Interviewer: The target is a HEPN domain-containing protein from Lysobacter, possibly just one domain of it: MGTSPEGLLHYAKEFMDAANVVADESVMASHTLIGHSIELGLKAFLLAKGIPMEQLKFKPYGHDLGYMLDAADALDLNSYVEFAADHRTAIGVLNDVYSTHGFRYYEPNTVPVPEWKTVNDVADRLVQRLREITQEASRTWNQEPA

The starting binder is an 84-residue minibinder: MTVEELKEAAKEKILNSDLSKEEKDEELEFLNSMDKYFSSYNKSENKEEKEKRLEKIIDSMNIDDLDSRDLVYLSIAKKTVKTR

Computed backbone of the complex, before any changes:
């Protein structure tokens, strides 16, 4: 069964905190870490809605923030976490680089990155607004029909 | 955990994972190339304090629950704030 929806959201928060520790040290590191926080937050929601980790860890989900956001939207994410157009644009820009390991390129100014405050707000909204649904889904996690 | 310990743990999880050979090779390349990125970017004050904050963050996690990506990213964060 693996990590619960609540566990994934906890790790999403920890990676968001790590991203903020290094935000003024490295643009590439902070955006990579915040991308991972967003990935885990979306996976926490999808897992809470019944998509198993065996599917979430592989394509087309994997590390594709855009695909996971679309899947989450189809499961009514916007009733829990509302994102504006600029949030969605920022996730798209982030995803173009994050999902392909593009942040590892030596010349960071040649890699488009979204505004930090915007992607950090995405991560924070996921962490804060998904607490109840992930907690509720996690209440039956140890009772999962084996 | 040190940067080196996190990297070794990530490598083991990559090698034992369900990823395709292509994906494993890509993840190993990413892991092996990260030192170049971080040593060439920014320098700032208070790295000792940041290092302590990251250690607390890592300590709050169960390493056995973390996959290779989690471990690689933690090693990246920790390397970024090393004072040496």
């Amino acid at each position: 069964m693996g990590t619960s929806p609540e566990g994934l959201l906890h790790y999403a928060k920890e990676f968001m905190d790590a991203a903020n520790v290094v935000a003024d040290e490295s643009v590439m590191a902070s955006h990579t870490l915040i991308g991972h926080s967003i990935e885990l937050g979306l996976k926490a929601f999808l897992l809470a809605k019944g998509i198993p980790m065996e599917q979430l860890k592989f394509k087309p989900y994997g590390h594709d923030l855009g695909y996971m956001l679309d899947a989450a939207d189809a499961l009514d994410l916007n009733s829990y976490v509302e994102f504006a157009a600029d949030h969605r644009t920022a996730i798209g820009v982030l995803n173009d680089v994050y999902s392909t390991h593009g942040f590892r390129y030596y010349e960071p100014n040649t890699v488009p990155v979204p505004e930090w405050k915007t992607v950090n707000d995405v991560a924070d909204r996921l962490v804060q607004r998904l607490r109840e649904i992930t907690q509720e889904a996690s209440r039956t996690w140890n009772q999962e029909p084996a | 955990m040190t940067v080196e310990e996190l990297k070794e743990a990530a490598k083991e999880k990559i090698l034992n994972s369900d990823l395709s050979k292509e994906e494993k090779d890509e993840e190993l390349e990413f892991l092996n190339s990260m030192d170049k990125y971080f040593s060439s970017y920014n320098k700032s004050e208070n790295k000792e304090e940041k290092e302590k904050r990251l250690e607390k963050i890592i300590d709050s996690m169960n390493i056995d629950d973390l996959d290779s990506r989690d471990l690689v990213y933690l090693s990246i964060a920790k390397k970024t704030v090393k004072t040496r």

Where do they meet?

Designer: Binder helices 3 and 4 cover a largely hydrophobic patch including target Phe15, Ala18, Val21 and Leu33, bordered by acidic Glu14, Asp24 and Glu25. Helix 2 reaches the target's loop around Arg104. All structures and binding effects here are a model's predictions, not measurements.

Interviewer: The first round mutates binder Asn42 to Tyr and Arg69 to Phe. Asn42 shares a backbone hydrogen bond with target Glu25, while Arg69 touches His63 and hydrogen-bonds to His101. Does the variant lose affinity?

Designer: Yes, predicted affinity drops. Tyr42 rests against Glu25 and Phe69 against both histidines, but both hydrogen bonds disappear. Either mutation could be responsible.

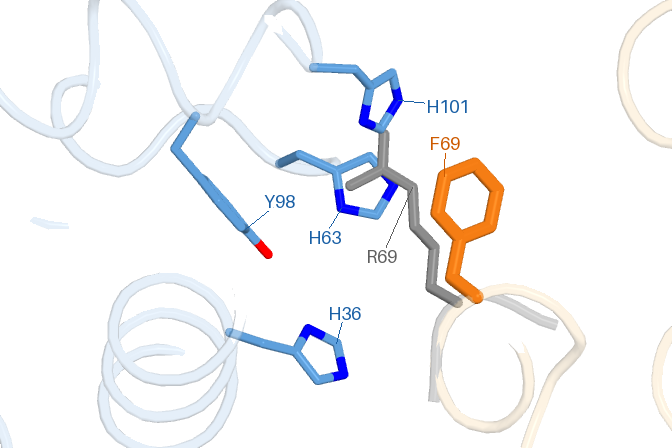
Arg69 to Phe near target His63 and His101, with the old side chain gray, the new one orange and the target blue. Each close-up shows one of several predicted models, with close polar atoms joined by dashes; the text counts only contacts that most of the models share.

Interviewer: Next, Phe30 to Tyr and Thr80 to Ala. Phe30 grazes target His101, and Thr80 meets Val22 and Glu25. Better or worse binding?

Designer: Neither, it should be similar. Tyr30 stays peripheral, and Ala80 keeps only Val22. The starting design remains the baseline.

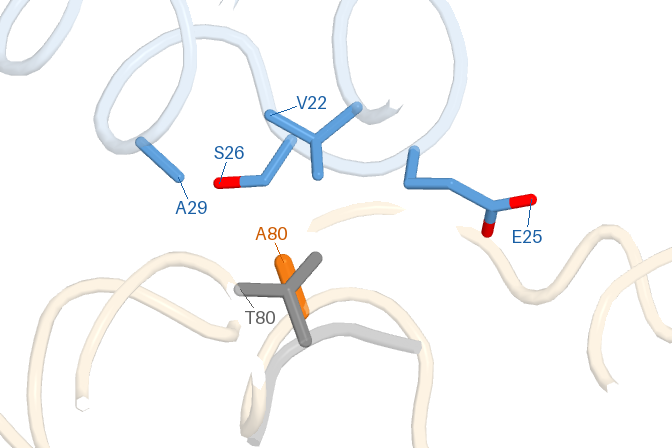
Thr80 to Ala beside target Val22 and Glu25.

Interviewer: Tyr37 to Thr and Leu54 to Thr? Tyr37 lies on target Phe103 and Arg104, bonding to the latter's backbone, and Leu54 covers Ala18 and Val21. More or less avid?

Designer: Apparently neither; predicted binding is unchanged. Thr37 retains the Arg104 contact and hydrogen bond, which may help, though Thr54 only skims Val21. Neither is kept.

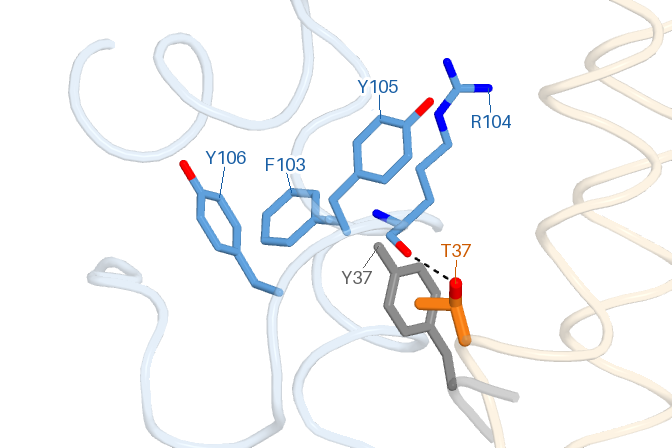
Tyr37 to Thr by target Phe103 and Arg104.

Interviewer: Glu29, just brushing target Arg104, goes to Tyr, and Phe38, on Ala29, to Met. Would that bind less well than the baseline?

Designer: No, about as well in the model. Tyr29 settles against Arg104, while Met38 leaves Ala29 and skims Ser26. Gain and loss may cancel, and the baseline stands.

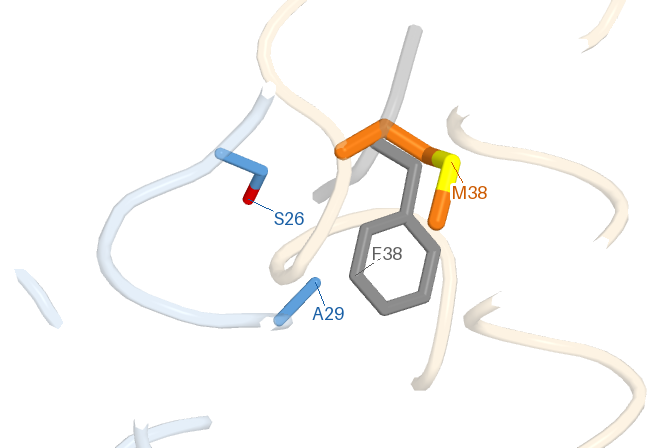
Phe38 to Met near target Ser26 and Ala29.

Interviewer: Take Ser44 to Ile and Ile57 to Val. Ser44 hydrogen-bonds to target Glu25, and Ile57 touches Glu14, Asp17 and Ala18. Is affinity lost?

Designer: No, a gain is predicted, and this becomes the baseline. Ile44 leans on Glu25. Val57 touches only Glu14, but binder Ser60 adds contact with Glu14 and a backbone hydrogen bond to His10. Perhaps the smaller valine lets helix 3 sit closer, though the credit can't be divided.

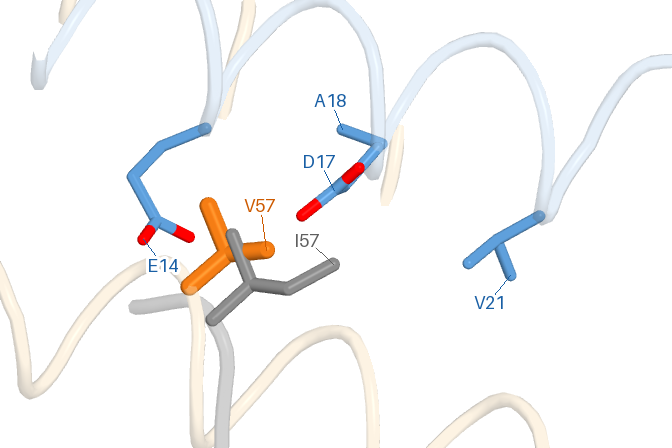
Ile57 to Val facing target Glu14, Asp17 and Ala18.

Interviewer: What about Tyr41 to Trp and Lys43 to Leu? Tyr41 now has no stable contact, and Lys43 grazes target Glu25. Better or worse?

Designer: Much worse, the model suggests. Neither replacement engages the target, so contacts explain little. Removing a positive charge near an acidic patch might contribute.

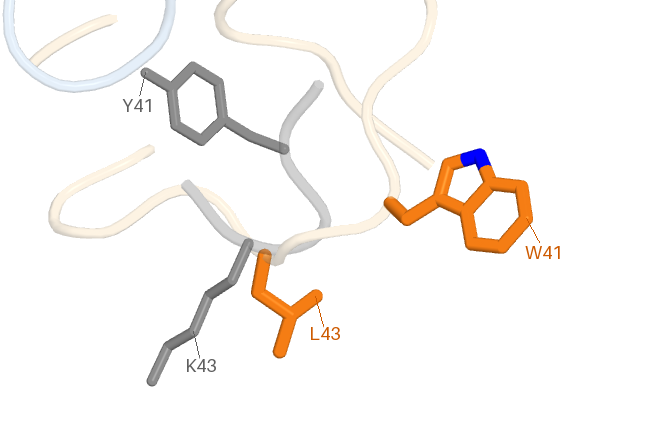
Tyr41 to Trp and Lys43 to Leu, with the old binder overlaid on the new pose and no target residue close enough to draw.

Interviewer: Glu29 to Ile and Asn62 to Phe? Glu29 currently forms a salt bridge with target Arg104, and Asn62 a backbone hydrogen bond with Tyr11. More or less avid?

Designer: Far less avid, it seems, with no reliable predicted placement. Isoleucine can't form that salt bridge, and phenylalanine might distort the loop, but both are guesses.

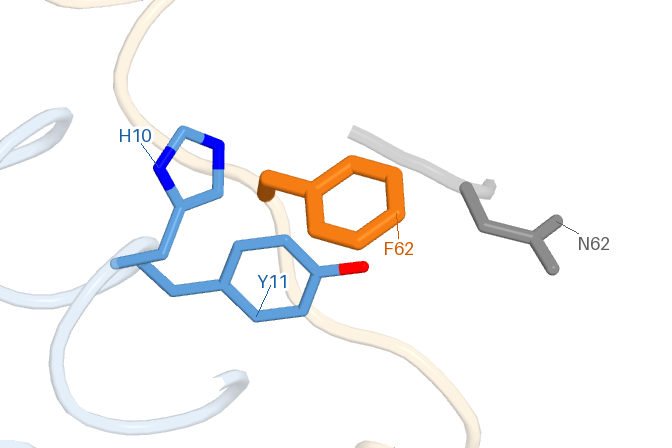
Asn62 to Phe near target His10 and Tyr11, overlaid on the earlier design's pose.

Interviewer: Now Thr80 to Ala alone, where threonine touches target Val22. Would it bind less well?

Designer: Yes, much less well by prediction. Ala80 leaves Val22 and just reaches Glu25. Earlier, alongside Tyr30, alanine kept Val22 and was tolerated, so its cost seems to depend on whether the surrounding design preserves that contact.

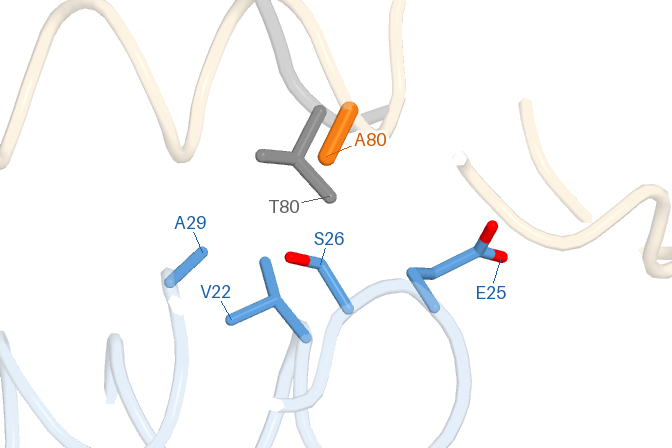
Thr80 to Ala near target Val22, Glu25 and Ala29.

Interviewer: Arg69 to Lys and Ile76 to Lys, then. They touch target His63 and Ala29 respectively. Does affinity fall?

Designer: Yes, sharply in the prediction, which finds no convincing arrangement. Burying lysine's charge against Ala29 is a plausible cause, but it isn't isolated.

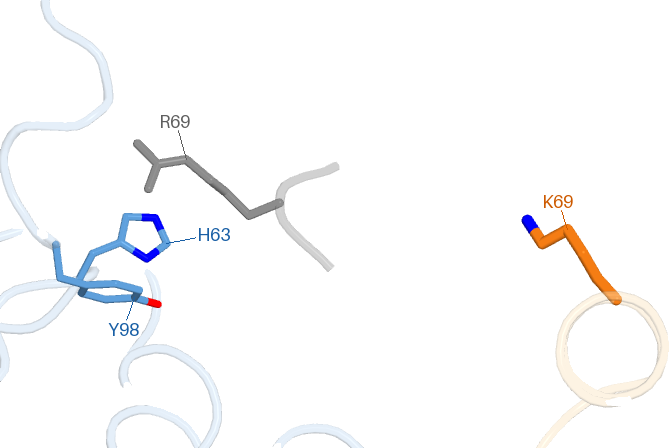
Arg69 to Lys near target His63 and Tyr98, overlaid on the earlier design's pose.

Interviewer: Lys36 goes to Ser and Phe38 to Trp. They lightly touch target Tyr106 and Ala29 respectively. Better or worse?

Designer: Worse, according to the model. Both faint contacts vanish. Tryptophan may be too bulky for this loop, though serine could also weaken helix 2.

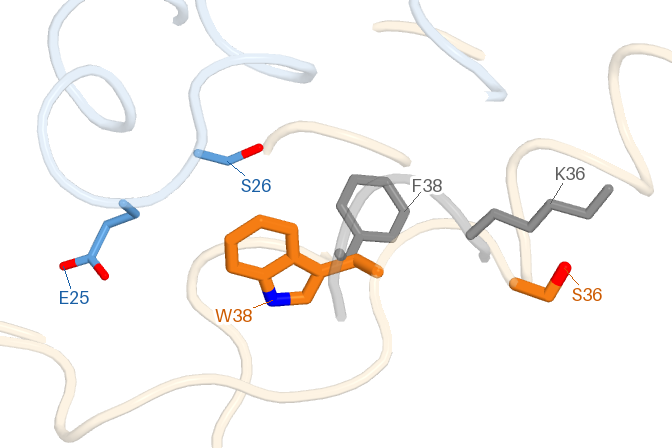
Lys36 to Ser and Phe38 to Trp with target Glu25 and Ser26, the old binder overlaid on the new pose.

Interviewer: Tyr41, still without a lasting contact, goes to Gln alone. More or less avid?

Designer: Less avid, the prediction says. Gln41 finds no partner either, so the contacts offer no explanation.

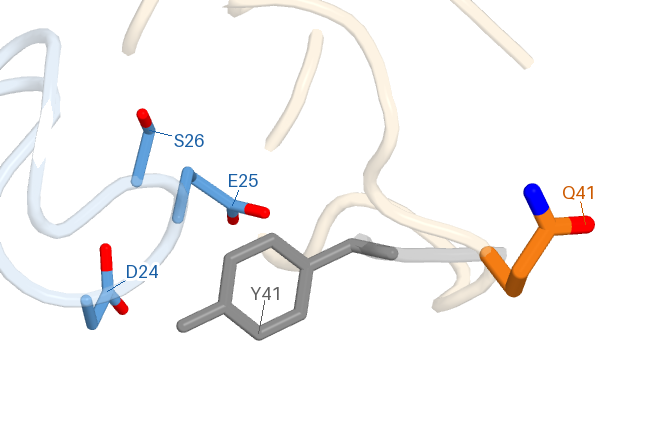
Tyr41 to Gln near target Asp24, Glu25 and Ser26.

Interviewer: And Arg69 to Phe alone, replacing the arginine against target His63? Would it bind less well than the baseline?

Designer: No, it's predicted to bind better, and we keep it. Phe69 meets both His63 and His101, and an aromatic ring plausibly suits those flat side chains. Binder Phe30 and Tyr37 also reach target Tyr105, and Glu27 pairs with Arg104. The first round's loss may therefore reflect Tyr42 or the different baseline.

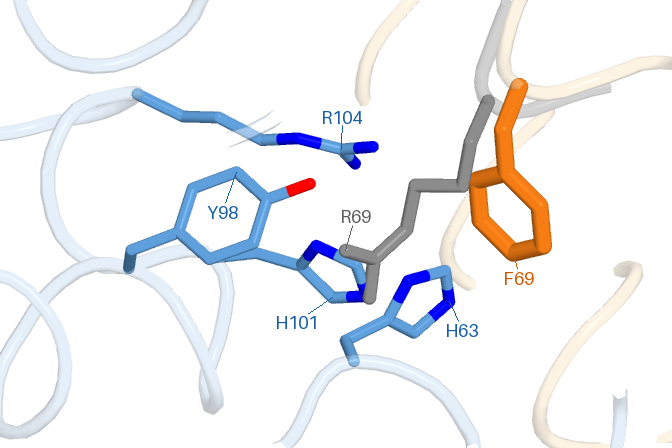
Arg69 to Phe among target His63, Tyr98, His101 and Arg104.

Interviewer: Consider Ile44 to Thr and Tyr73 to Met. Ile44 rests on target Glu25, and Tyr73 on Phe15, Thr32 and His36. Is affinity lost?

Designer: Yes, a large loss is predicted. Thr44 lets go of Glu25. Met73 keeps those neighbors and adds Leu33, but binder Asp70 loses Phe15. A flexible chain may support this patch less well than a ring, although either mutation could be the cause.

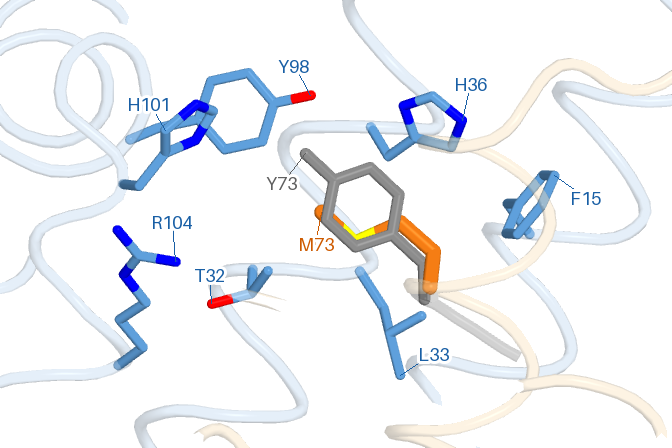
Tyr73 to Met among target Phe15, Thr32, Leu33 and His36.

Interviewer: Ser39 to Pro and Tyr41 to Gln, both loop residues without persistent target contacts. Better or worse?

Designer: Better in the model, making this the baseline. Pro39 stays off the target, Gln41 grazes Glu25 and Ser26, and binder Tyr37 regains Arg104, though the Glu27 salt bridge and Phe30's contact with Tyr105 go. Proline may stiffen the loop helpfully. Gln41 alone hurt on an earlier baseline, but proline is never tested by itself.

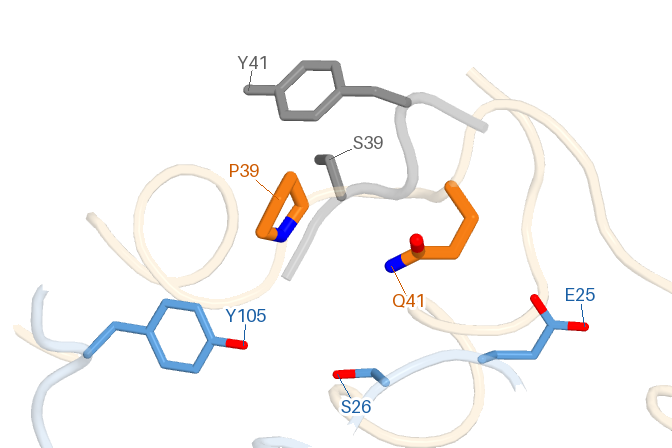
Ser39 to Pro and Tyr41 to Gln with target Glu25, Ser26 and Tyr105, the old binder overlaid on the new pose.

Interviewer: Tyr37 to Val and Arg53 to Tyr? Tyr37 covers target Arg104 and Tyr105, and Arg53 lies along Val21. More or less avid?

Designer: Much less avid, as modelled. Tyr53 keeps Val21 and hydrogen-bonds to Asp17, but Val37 loses the target loop. Threonine held Arg104 earlier, so staying in contact may matter more than having a ring. Losing Arg53's charge near acidic residues could also count.

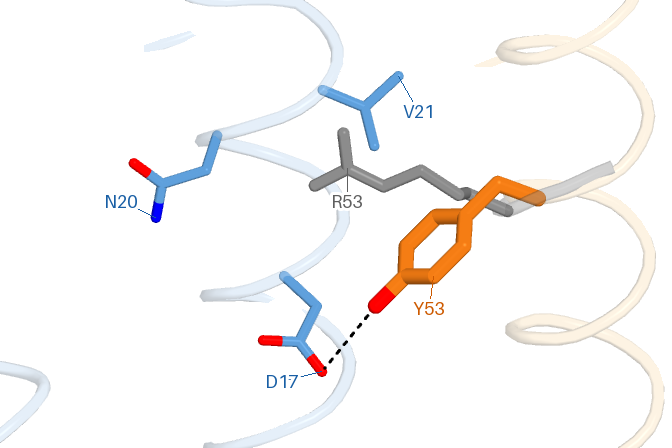
Arg53 to Tyr beside target Asp17, Asn20 and Val21.

Interviewer: Phe30 to Tyr and Phe69 to Tyr. Phe30 now sits on target Phe103 and Arg104, and Phe69 on His63. Would that bind less well?

Designer: Yes, less well in the prediction. Tyr30 loses Phe103, while Tyr69 keeps His63. Neither added hydroxyl gains a hydrogen bond to the target.

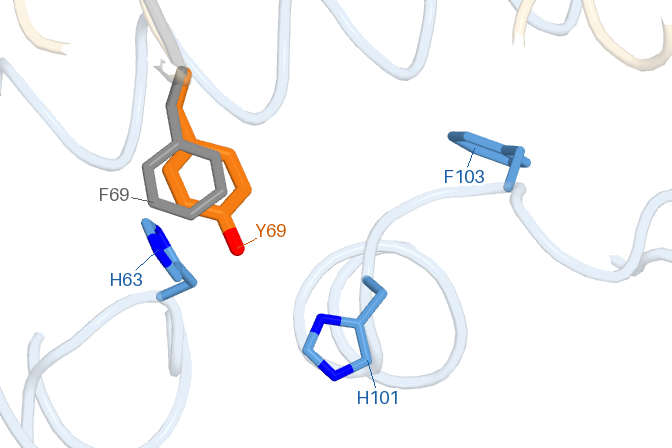
Phe69 to Tyr near target His63, His101 and Phe103.

Interviewer: With only Phe69 to Tyr, against that same His63, does affinity drop?

Designer: Yes, predicted affinity is lower, even though Tyr69 touches both His63 and His101. The hydroxyl may give up water without finding a partner, which could account for some of the previous loss too.

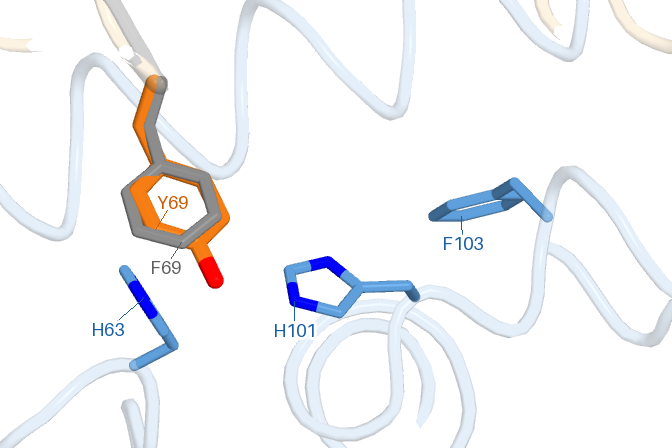
The single Phe69 to Tyr mutation by target His63 and His101.

Interviewer: Ser60 to Thr and Leu74 to Tyr? Ser60 hydrogen-bonds to target Glu14 and, through the backbone, His10. Leu74 rests on Phe15. Better or worse?

Designer: Far worse, the model indicates. Thr60 loses both bonds, while Tyr74 still meets Phe15. Extra bulk at either position may pry this edge away.

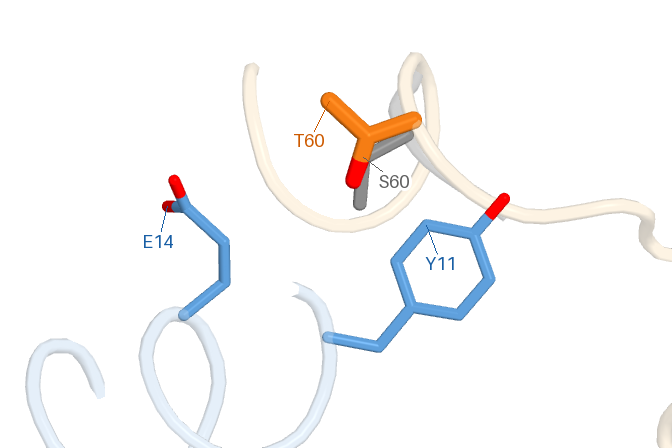
Ser60 to Thr near target Tyr11 and Glu14, the old binder overlaid on the new pose.

Interviewer: Phe30 to Trp and Phe69 to Leu, where the rings meet target Phe103 and Arg104, and His63, respectively. More or less avid?

Designer: Far less avid by prediction. Trp30 shifts to His101, and Leu69 only brushes His36, His63 and His101. Phenylalanine's size and flat face seem to fit better, though the two effects can't be separated.

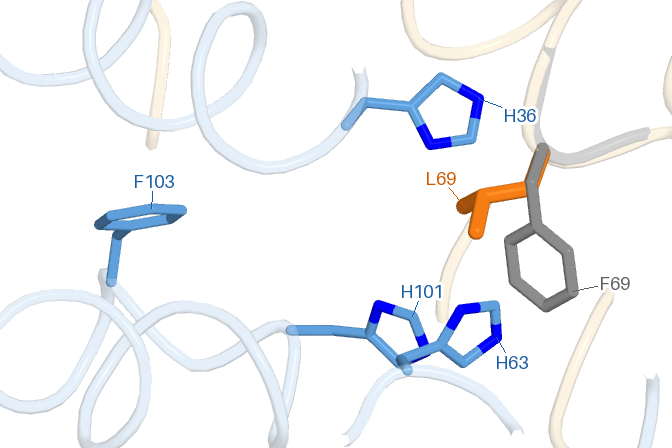
Phe69 to Leu near target His36, His63 and His101.

Interviewer: Which design is best overall?

Designer: The one carrying Ser39 to Pro, Tyr41 to Gln, Ser44 to Ile, Ile57 to Val and Arg69 to Phe. It has a confidently modelled interface and is predicted to bind far better than the start: MTVEELKEAAKEKILNSDLSKEEKDEELEFLNSMDKYFPSQNKIENKEEKEKRLEKVIDSMNIDDLDSFDLVYLSIAKKTVKTR

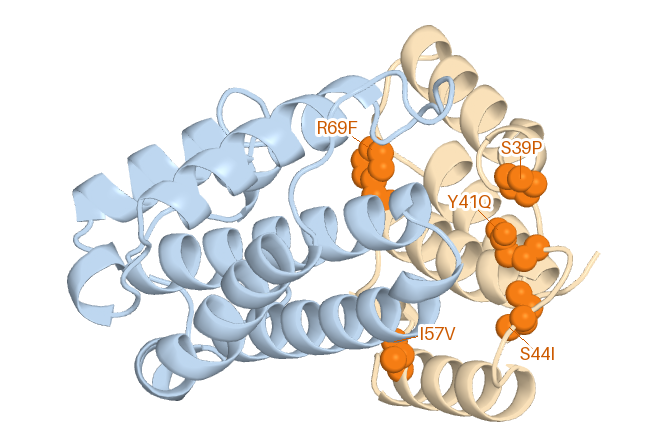
The final complex, target pale blue and binder pale orange, with side chains that differ from the start as orange spheres.

Interviewer: So what does this target want?

Designer: The predictions favor a snug, largely hydrophobic center, with binder Met61, Tyr73 and Leu74 around target Phe15, Leu54 on Ala18 and Val21, Ile76 on Ala29 and Thr80 on Val22. They prefer phenylalanine at binder position 69 against target His63, and retain the rings of Phe30 and Tyr37 along the target's Arg104 loop.

At the edges, they favor compact binder Val57 and Ser60 by target Glu14, and Ile44 against Glu25, with a proline-containing loop nearby. Binder Lys50 pairs with target Asp24 and Glu25, while Asp65 and Asp70 hydrogen-bond to Tyr11 and His36, though those three binder residues are never varied.

The clearest things to avoid on the later baselines are tyrosine at 69 and alanine at 80. Paired mutations also caution against charge at 76, extra bulk at 60 or 74, and tryptophan at 30, 38 or 41. The same mutation can fare differently as the surrounding design changes, so each preference needs rechecking in a new context.